Side-chain replacements in a minibinder against nucleoside 2-deoxyribosyltransferase

The target, nucleoside 2-deoxyribosyltransferase: MKTKIYIAGPMSGLPEFNRHNFHLVDALLTKAGNVVLNPAILPDGLSQPEYMDICCAMVRCADALFMLNDWEKSEGAMAEYHLAKKLGKSILIQGEDDIPKVVEQRKIIVKVCQVYGASHHYLPSIDGGTMVCECGAWK

The starting 84-residue minibinder: GLEELEKYLAELQDALVRFKRRNKNYKKEMKEEVDELIEAGKADDQDVKIVKVYGDSIYYTAIYIEQTKIRIKLAKKAIKKAKQ

Backbone model:
């Protein structure tokens, strides 16, 4: 299942509502294999409460938020940030975090550790390349 | 008042630094993207879209830069007048 990423950032008071920055990040995230929830595709003419209702629904659907430059100066982006934090979603910041890439997900089979009886206790391997438990499990 | 104008000028000067840095980074990132496509010898529709949206970002950031320069010039003029 692909990661769903909502793009948050300032729009009001900027030329063309800063759409270019939303679309740039959208294109990069899409190329990397993510599903992108981009508020910049919403039509003009909605009321502010209607924009917020739709955008909050996108935030609730997302796995992570990608925060655009100057997001801290936007009341809407700050509201979305706080909602995402409360919902336990990941936060990525333009210019600080890399674009997430889709990786082939291995099925994580949660097995009871035969040595510890519940959770595995991972320690670095001798070569330092993997983390291994005494039971033979690795990550 | 004068104090507010000086705060506004400082914010504009900071914004100008940030916009110039961002535009420099966009240009570098676009060049890297184009260089990768040339080395690969191919570009699909998504590759073309990425280069286009970098171009848009560079264009609009240049507008932000010029607007900020104008606002700085006007703020400095207003501050000079308020000190007379």

The site on the target combined a helical stretch (H20, N21, H23, L24, A27, L28, T30 and K31) with nearby loops (L14, P15, E16, N18, N69, D70 and Q94) and the helical residue K73. The binder faced it with its first and second helices. Every structure and outcome here reflects a computer model's picture of the interface, and none was measured in a laboratory.

Each mutant was compared with the parent sequence, meaning the best design up to that point. Residues belong to the binder unless assigned to the target.

1. Q67W replaced a glutamine in helix 2 that only grazed the target's P15. The predicted effect on binding was negative, and the mutant could not be placed reliably on the target. Tryptophan can cover a proline ring well, but this position at the rim may not have suited a hydrophobic side chain.

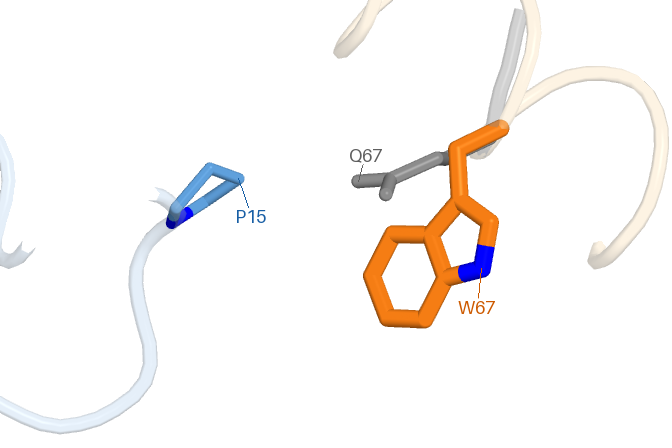
Q67W beside the target's P15, with the old side chain in gray, the new one in orange and target residues in blue. These views use one predicted model apiece and draw its polar contacts as dashes; the text goes by what most predictions agree on, which may be fewer bonds.

2. R18L removed an arginine in helix 1 that formed a salt bridge with the target's D70 while lying near the positive K73. Predicted binding trailed that of the parent sequence, and no dependable binding arrangement emerged. The salt bridge was probably worth more than any relief from repulsion by the target's lysine.

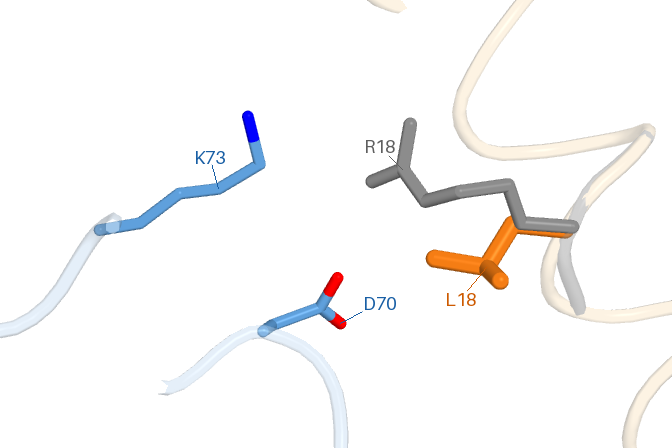
R18L with the target's D70 and K73.

3. Y26E changed a helix 1 tyrosine that rested against the target's L24. Introduced into the parent sequence, it was predicted to loosen binding, and the geometry of the complex became uncertain. Glutamate likely made a poor cover for leucine, since it offers little nonpolar surface and is costly to withdraw from water.

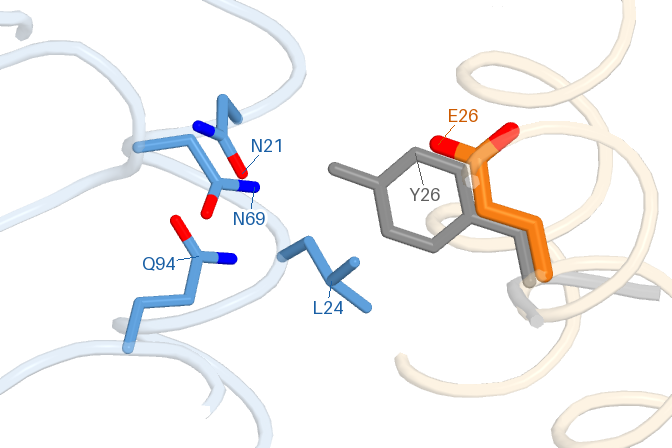
Y26E with the target's N21, L24, N69 and Q94.

4. Y54K altered another tyrosine touching the target's L24, this time from helix 2. Its computed effect on binding was unfavorable, with no convincing placement of the binder. A flexible, charged lysine presumably could not substitute for a broad ring against this hydrophobic patch.

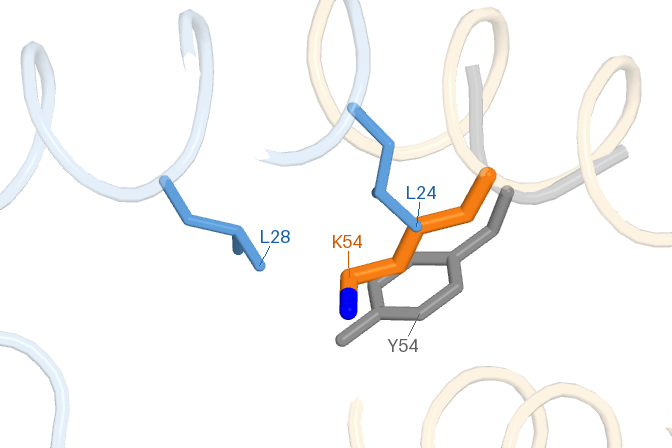
Y54K with the target's L24 and L28.

5. S57N enlarged a helix 2 serine that was hydrogen bonded to the target's H20. Modelled binding fell short of that of the parent sequence, and the binder's position was left in doubt. Asparagine can also form hydrogen bonds, so its extra size or different geometry may have been the difficulty. The starting design remained the parent sequence.

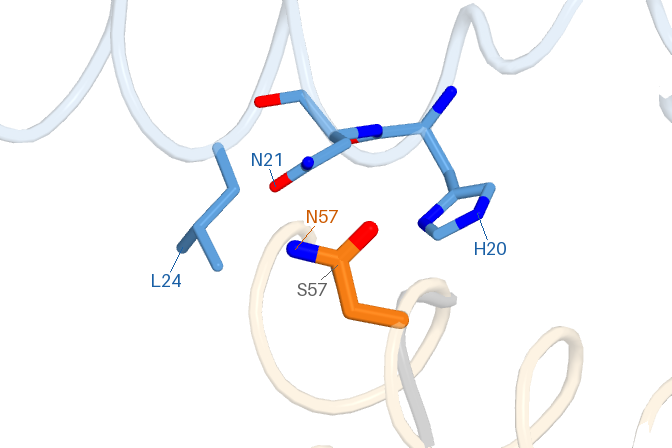
S57N with the target's H20, N21 and L24.

6. R22N shortened a helix 1 arginine that lay against the target's N69 and formed a salt bridge with its D70. The replacement was predicted to tighten binding and was carried forward. N22 kept the contact with N69 and hydrogen bonded to D70. The binder also shifted, bringing R18 against the target's D70 and K73, and Y26 against its H20. The shorter side chain may have let the helix settle into a better fit.

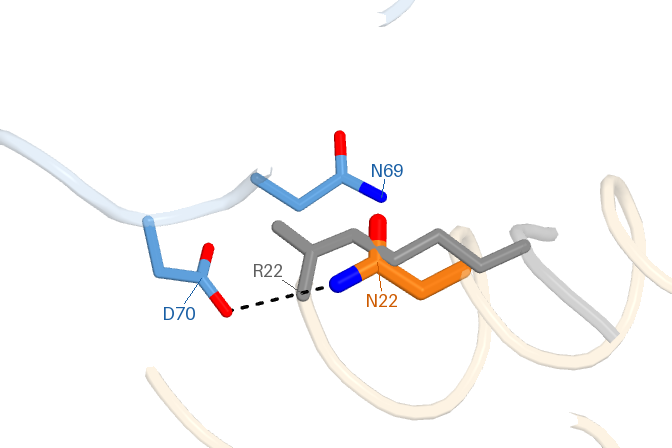
R22N with the target's N69 and D70.

7. R18Y/F19D changed neighbors in helix 1. R18 lay against the target's D70 and K73, pairing with the aspartate, while F19 only brushed the target's L14 and D70. The predicted effect was strongly negative, and no reliable complex was obtained. Losing the salt bridge and adding an acid near D70 could both have hurt, but their shares could not be separated.

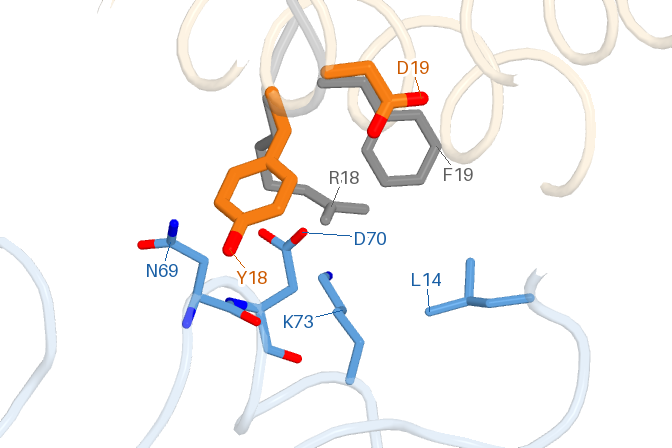
R18Y/F19D with the target's L14, N69, D70 and K73.

8. V53I added a carbon to a helix 2 valine that touched the target's H23 and L24. Predicted binding surpassed that of the parent sequence, and the replacement was kept. I53 met the same target residues, while K49 lost its contact with the target's A27. The larger hydrophobic side chain probably filled the available space more completely.

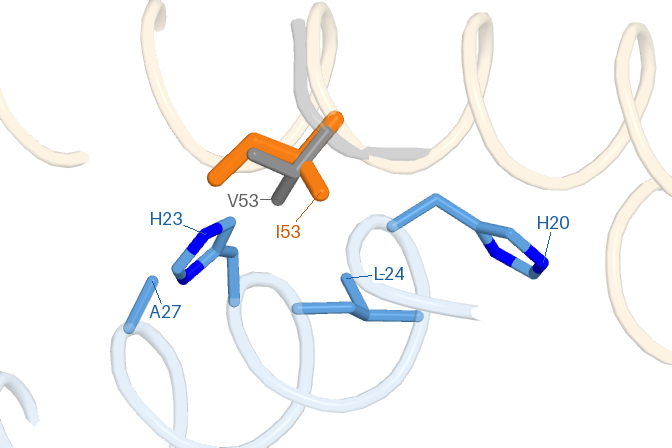
V53I with the target's H20, H23, L24 and A27.

9. D47N neutralized a helix 2 aspartate that formed a salt bridge with the target's K31. In the model it loosened binding sharply and left the binder without a trustworthy position. Because asparagine is almost the same size and shape as aspartate, the result pointed to the negative charge as the important feature.

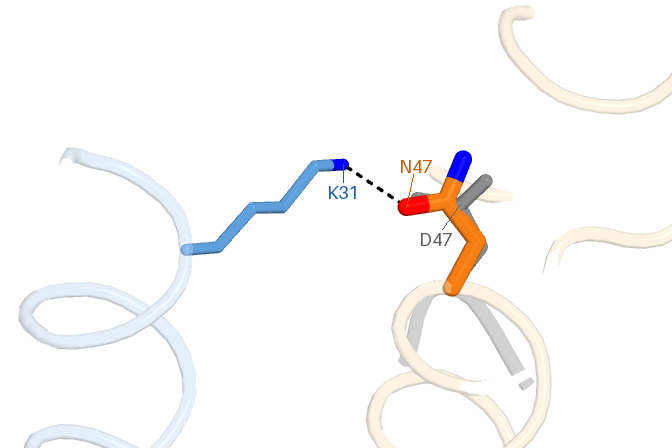
D47N with the target's K31.

10. Y26F/D56E made a conservative replacement in each helix. Y26 lay against the target's H20, N21 and L24 and hydrogen bonded to its N21 and N69, whereas D56 had only marginal contact with H20. The computed effect on binding was positive, and both were retained. F26 kept the packing without the hydrogen bonds, and E56 remained marginal. Taken with Y26E, this suggested that the ring mattered more than the hydroxyl, although the gain could not be assigned to either replacement alone.

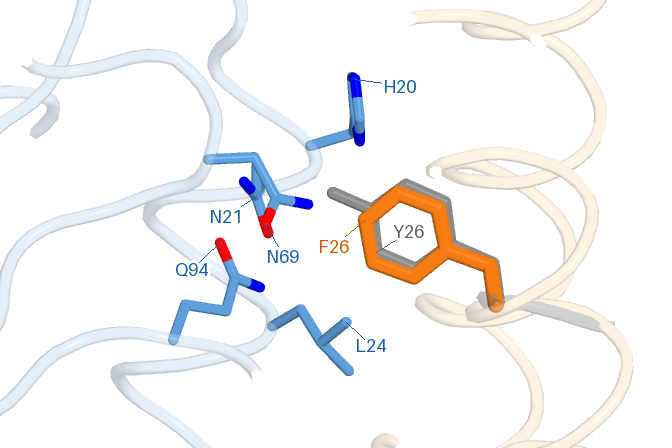
Y26F with the target's H20, N21, L24, N69 and Q94.

11. D14V/Q46H altered both helices. D14 formed a salt bridge with the target's K73, while Q46 touched the target's K31 and hydrogen bonded to the backbone of its A27. Predicted binding fell far behind that of the parent sequence, and the mode of binding became unclear. Valine could not pair with lysine, and histidine may not have matched glutamine's reach, so either could have been responsible.

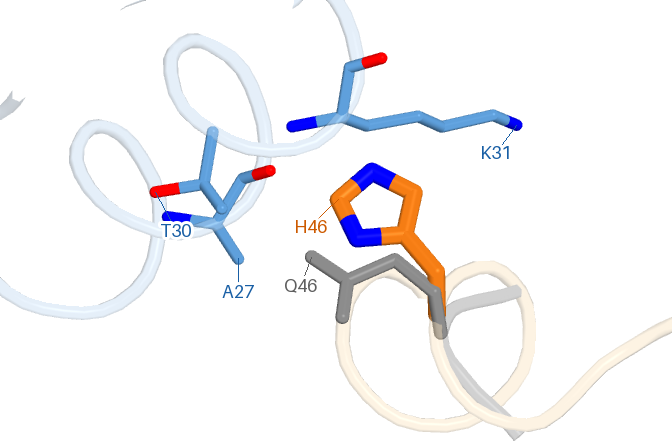
Q46H with the target's A27, T30 and K31.

12. Y8R replaced a helix 1 tyrosine that had no persistent contact with the target. It was predicted to weaken binding and was set aside. R8 likewise made no lasting contact, although Y64 gained a hydrogen bond to the backbone of the target's P15. The contacts did not explain the decline.

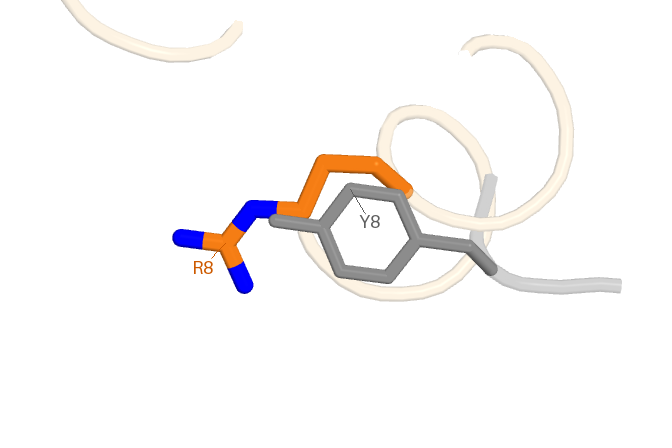
Y8R, with no target residue near enough to be drawn.

13. E33R/I50D reversed one charge and introduced another. E33 in helix 1 formed a salt bridge with the target's K31, and I50 in helix 2 sat against its A27, L28 and K31. The modelled effect on binding was severely negative, with no credible placement on the target. Arginine may have repelled the lysine, and aspartate would have put a charge against nonpolar side chains, but neither was tested alone.

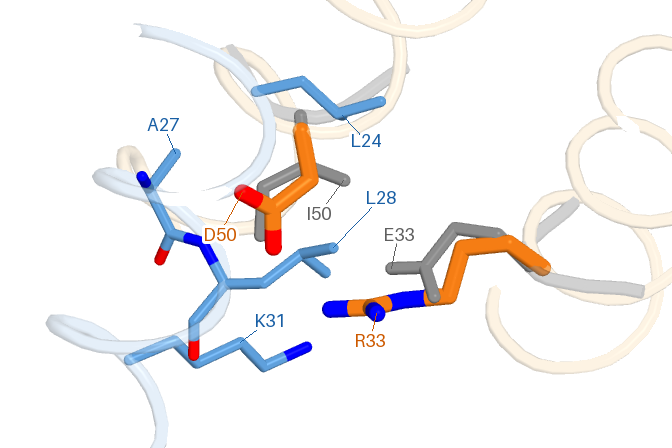
E33R/I50D with the target's L24, A27, L28 and K31.

14. Y59K changed a helix 2 tyrosine that made no regular contact with the target. Predicted binding exceeded that of the parent sequence, and this mutant took its place. K59 did not engage the target consistently either, so the contacts offered no explanation. An indirect effect on the binder's own helices was one possibility.

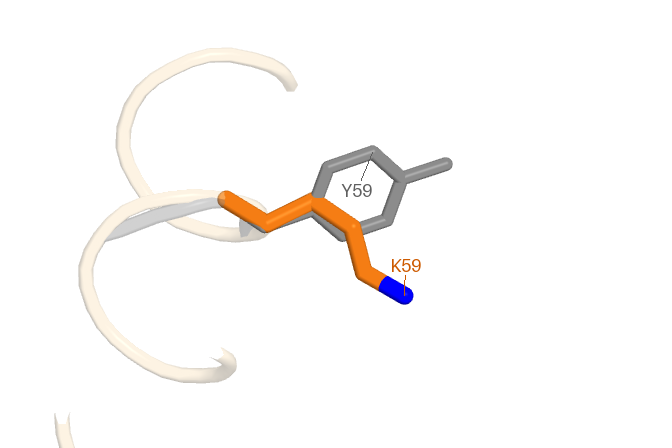
Y59K, with no target residue near enough to be drawn.

15. E33Y/I53L replaced the glutamate paired with the target's K31 and the isoleucine resting on its H23 and L24. Built into the parent sequence, the pair was predicted to strengthen binding, and both were carried forward. Y33 lay against the target's L28, L53 kept the isoleucine's partners, and D44 in the binder's loop took up a salt bridge with K31. The binder may thus have gained hydrophobic coverage while keeping the lysine paired, though the credit could not be divided.

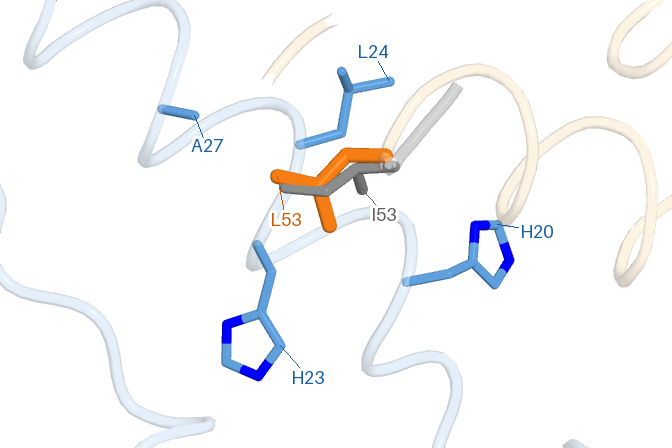
I53L with the target's H20, H23, L24 and A27.

16. R18D/D44S changed the arginine paired with the target's D70 and the loop aspartate paired with its K31. The predicted effect on binding was markedly negative. D18 formed a salt bridge with the target's K73 but sat near the like charge of D70. S44 scarcely reached the target's K31, and Y33 lost contact with its L28. The new salt bridge apparently could not offset these combined costs.

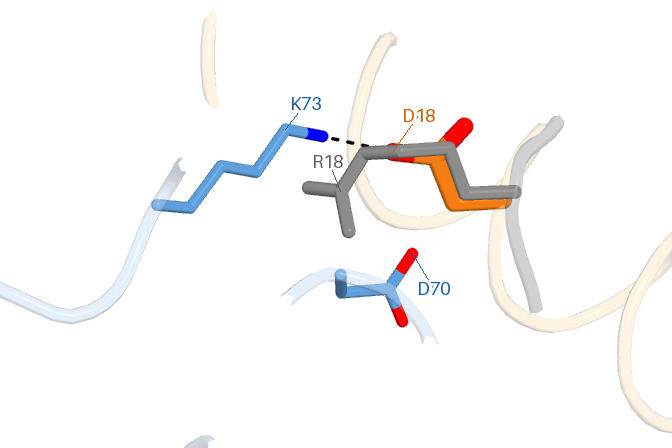
R18D with the target's D70 and K73.

17. D47S/Y60F altered helix 2, where D47 paired with the target's K31 and Y60 lay against its E16 and H20. Computed binding lagged far behind that of the parent sequence, and no well-defined complex emerged. Given the result for D47N, losing the charge could have been enough, which left the effect of Y60F unknown.

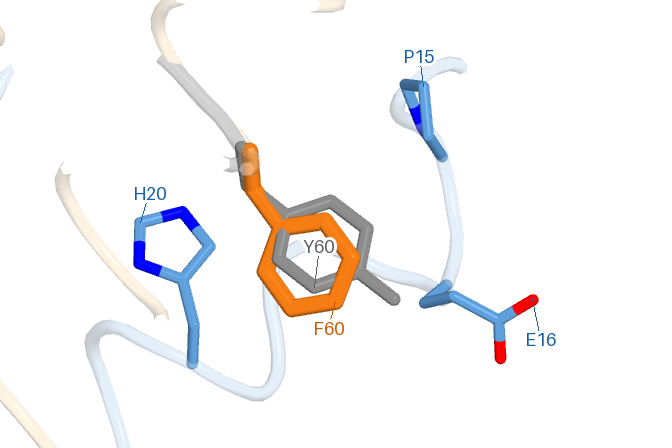
Y60F with the target's P15, E16 and H20.

18. N22D/S57N changed the asparagine that touched the target's N69 and hydrogen bonded to its D70, along with the serine bonded to its H20. Together they were predicted to loosen binding. D22 hydrogen bonded to N69 but brought a negative charge near D70, while N57 bonded to the backbone of the target's H20 and N21. Y64 gained a hydrogen bond to the target's P15 backbone but lost its contact with L14 and its bond to N18, and F26 lost contact with the target's N21. Charge repulsion and displaced aromatic rings may have outweighed the new bonds, in keeping with the earlier decline for S57N alone.

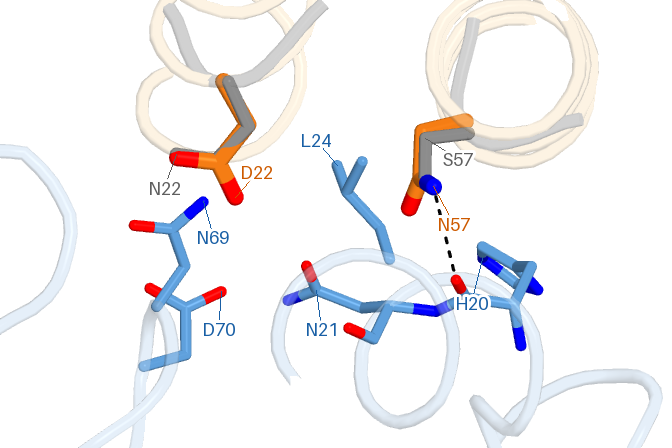
N22D/S57N with the target's H20, N21, L24, N69 and D70.

19. Q67I replaced the helix 2 glutamine that skimmed the target's P15. Its predicted effect on binding was negative, and it was not adopted. I67 made no closer contact with the proline. As with Q67W, a hydrophobic side chain may have been ill suited to the rim, although the contacts revealed no clear cause.

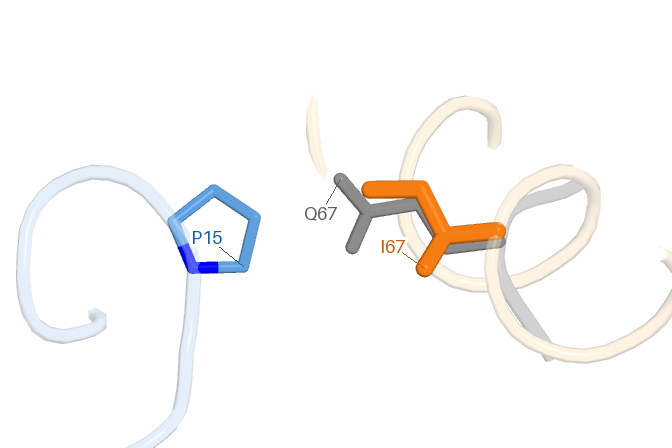
Q67I with the target's P15.

The best design overall was mutant 15, which carried R22N/Y26F/E33Y/V53L/D56E/Y59K relative to the start. Its interface was modelled with confidence, and its predicted binding was far better than that of the starting design.

The final sequence: GLEELEKYLAELQDALVRFKRNNKNFKKEMKEYVDELIEAGKADDQDVKIVKLYGESIKYTAIYIEQTKIRIKLAKKAIKKAKQ

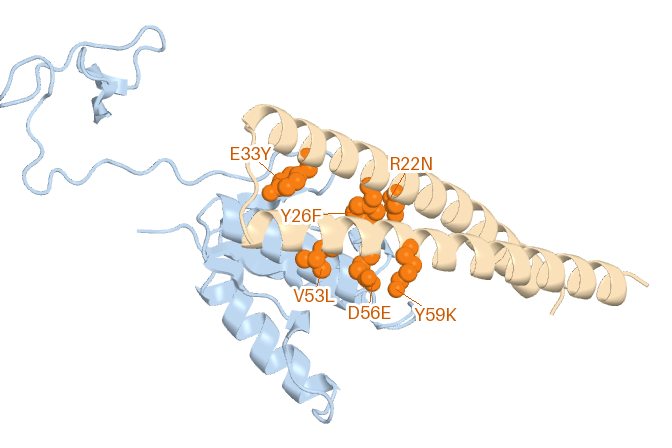
The whole final complex, with the target in pale blue, the binder in pale orange and side chains that differ from the start as orange spheres.

The predictions favored a hydrophobic center over the target's H23, L24, A27 and L28. The binder supplied aromatic rings at positions 26, 33 and 54, isoleucine at 50, and an aliphatic side chain larger than valine at 53. Around the target's H20 and the adjacent loop, the small S57 was preferred to asparagine. Y60 and Y64 also covered that region, though neither was tested alone.

At the edges, the predictions favored matching charges. The target's K31 called for an acid at binder position 47, accompanied by D44 and Q46. Its D70 was best served by arginine at 18 and a neutral asparagine at 22, while D14 paired with its K73. The changes to avoid, on these predictions, were charges in the hydrophobic center, acids beside the target's D70, loss of the charge at binder position 47, and hydrophobic replacements at 67.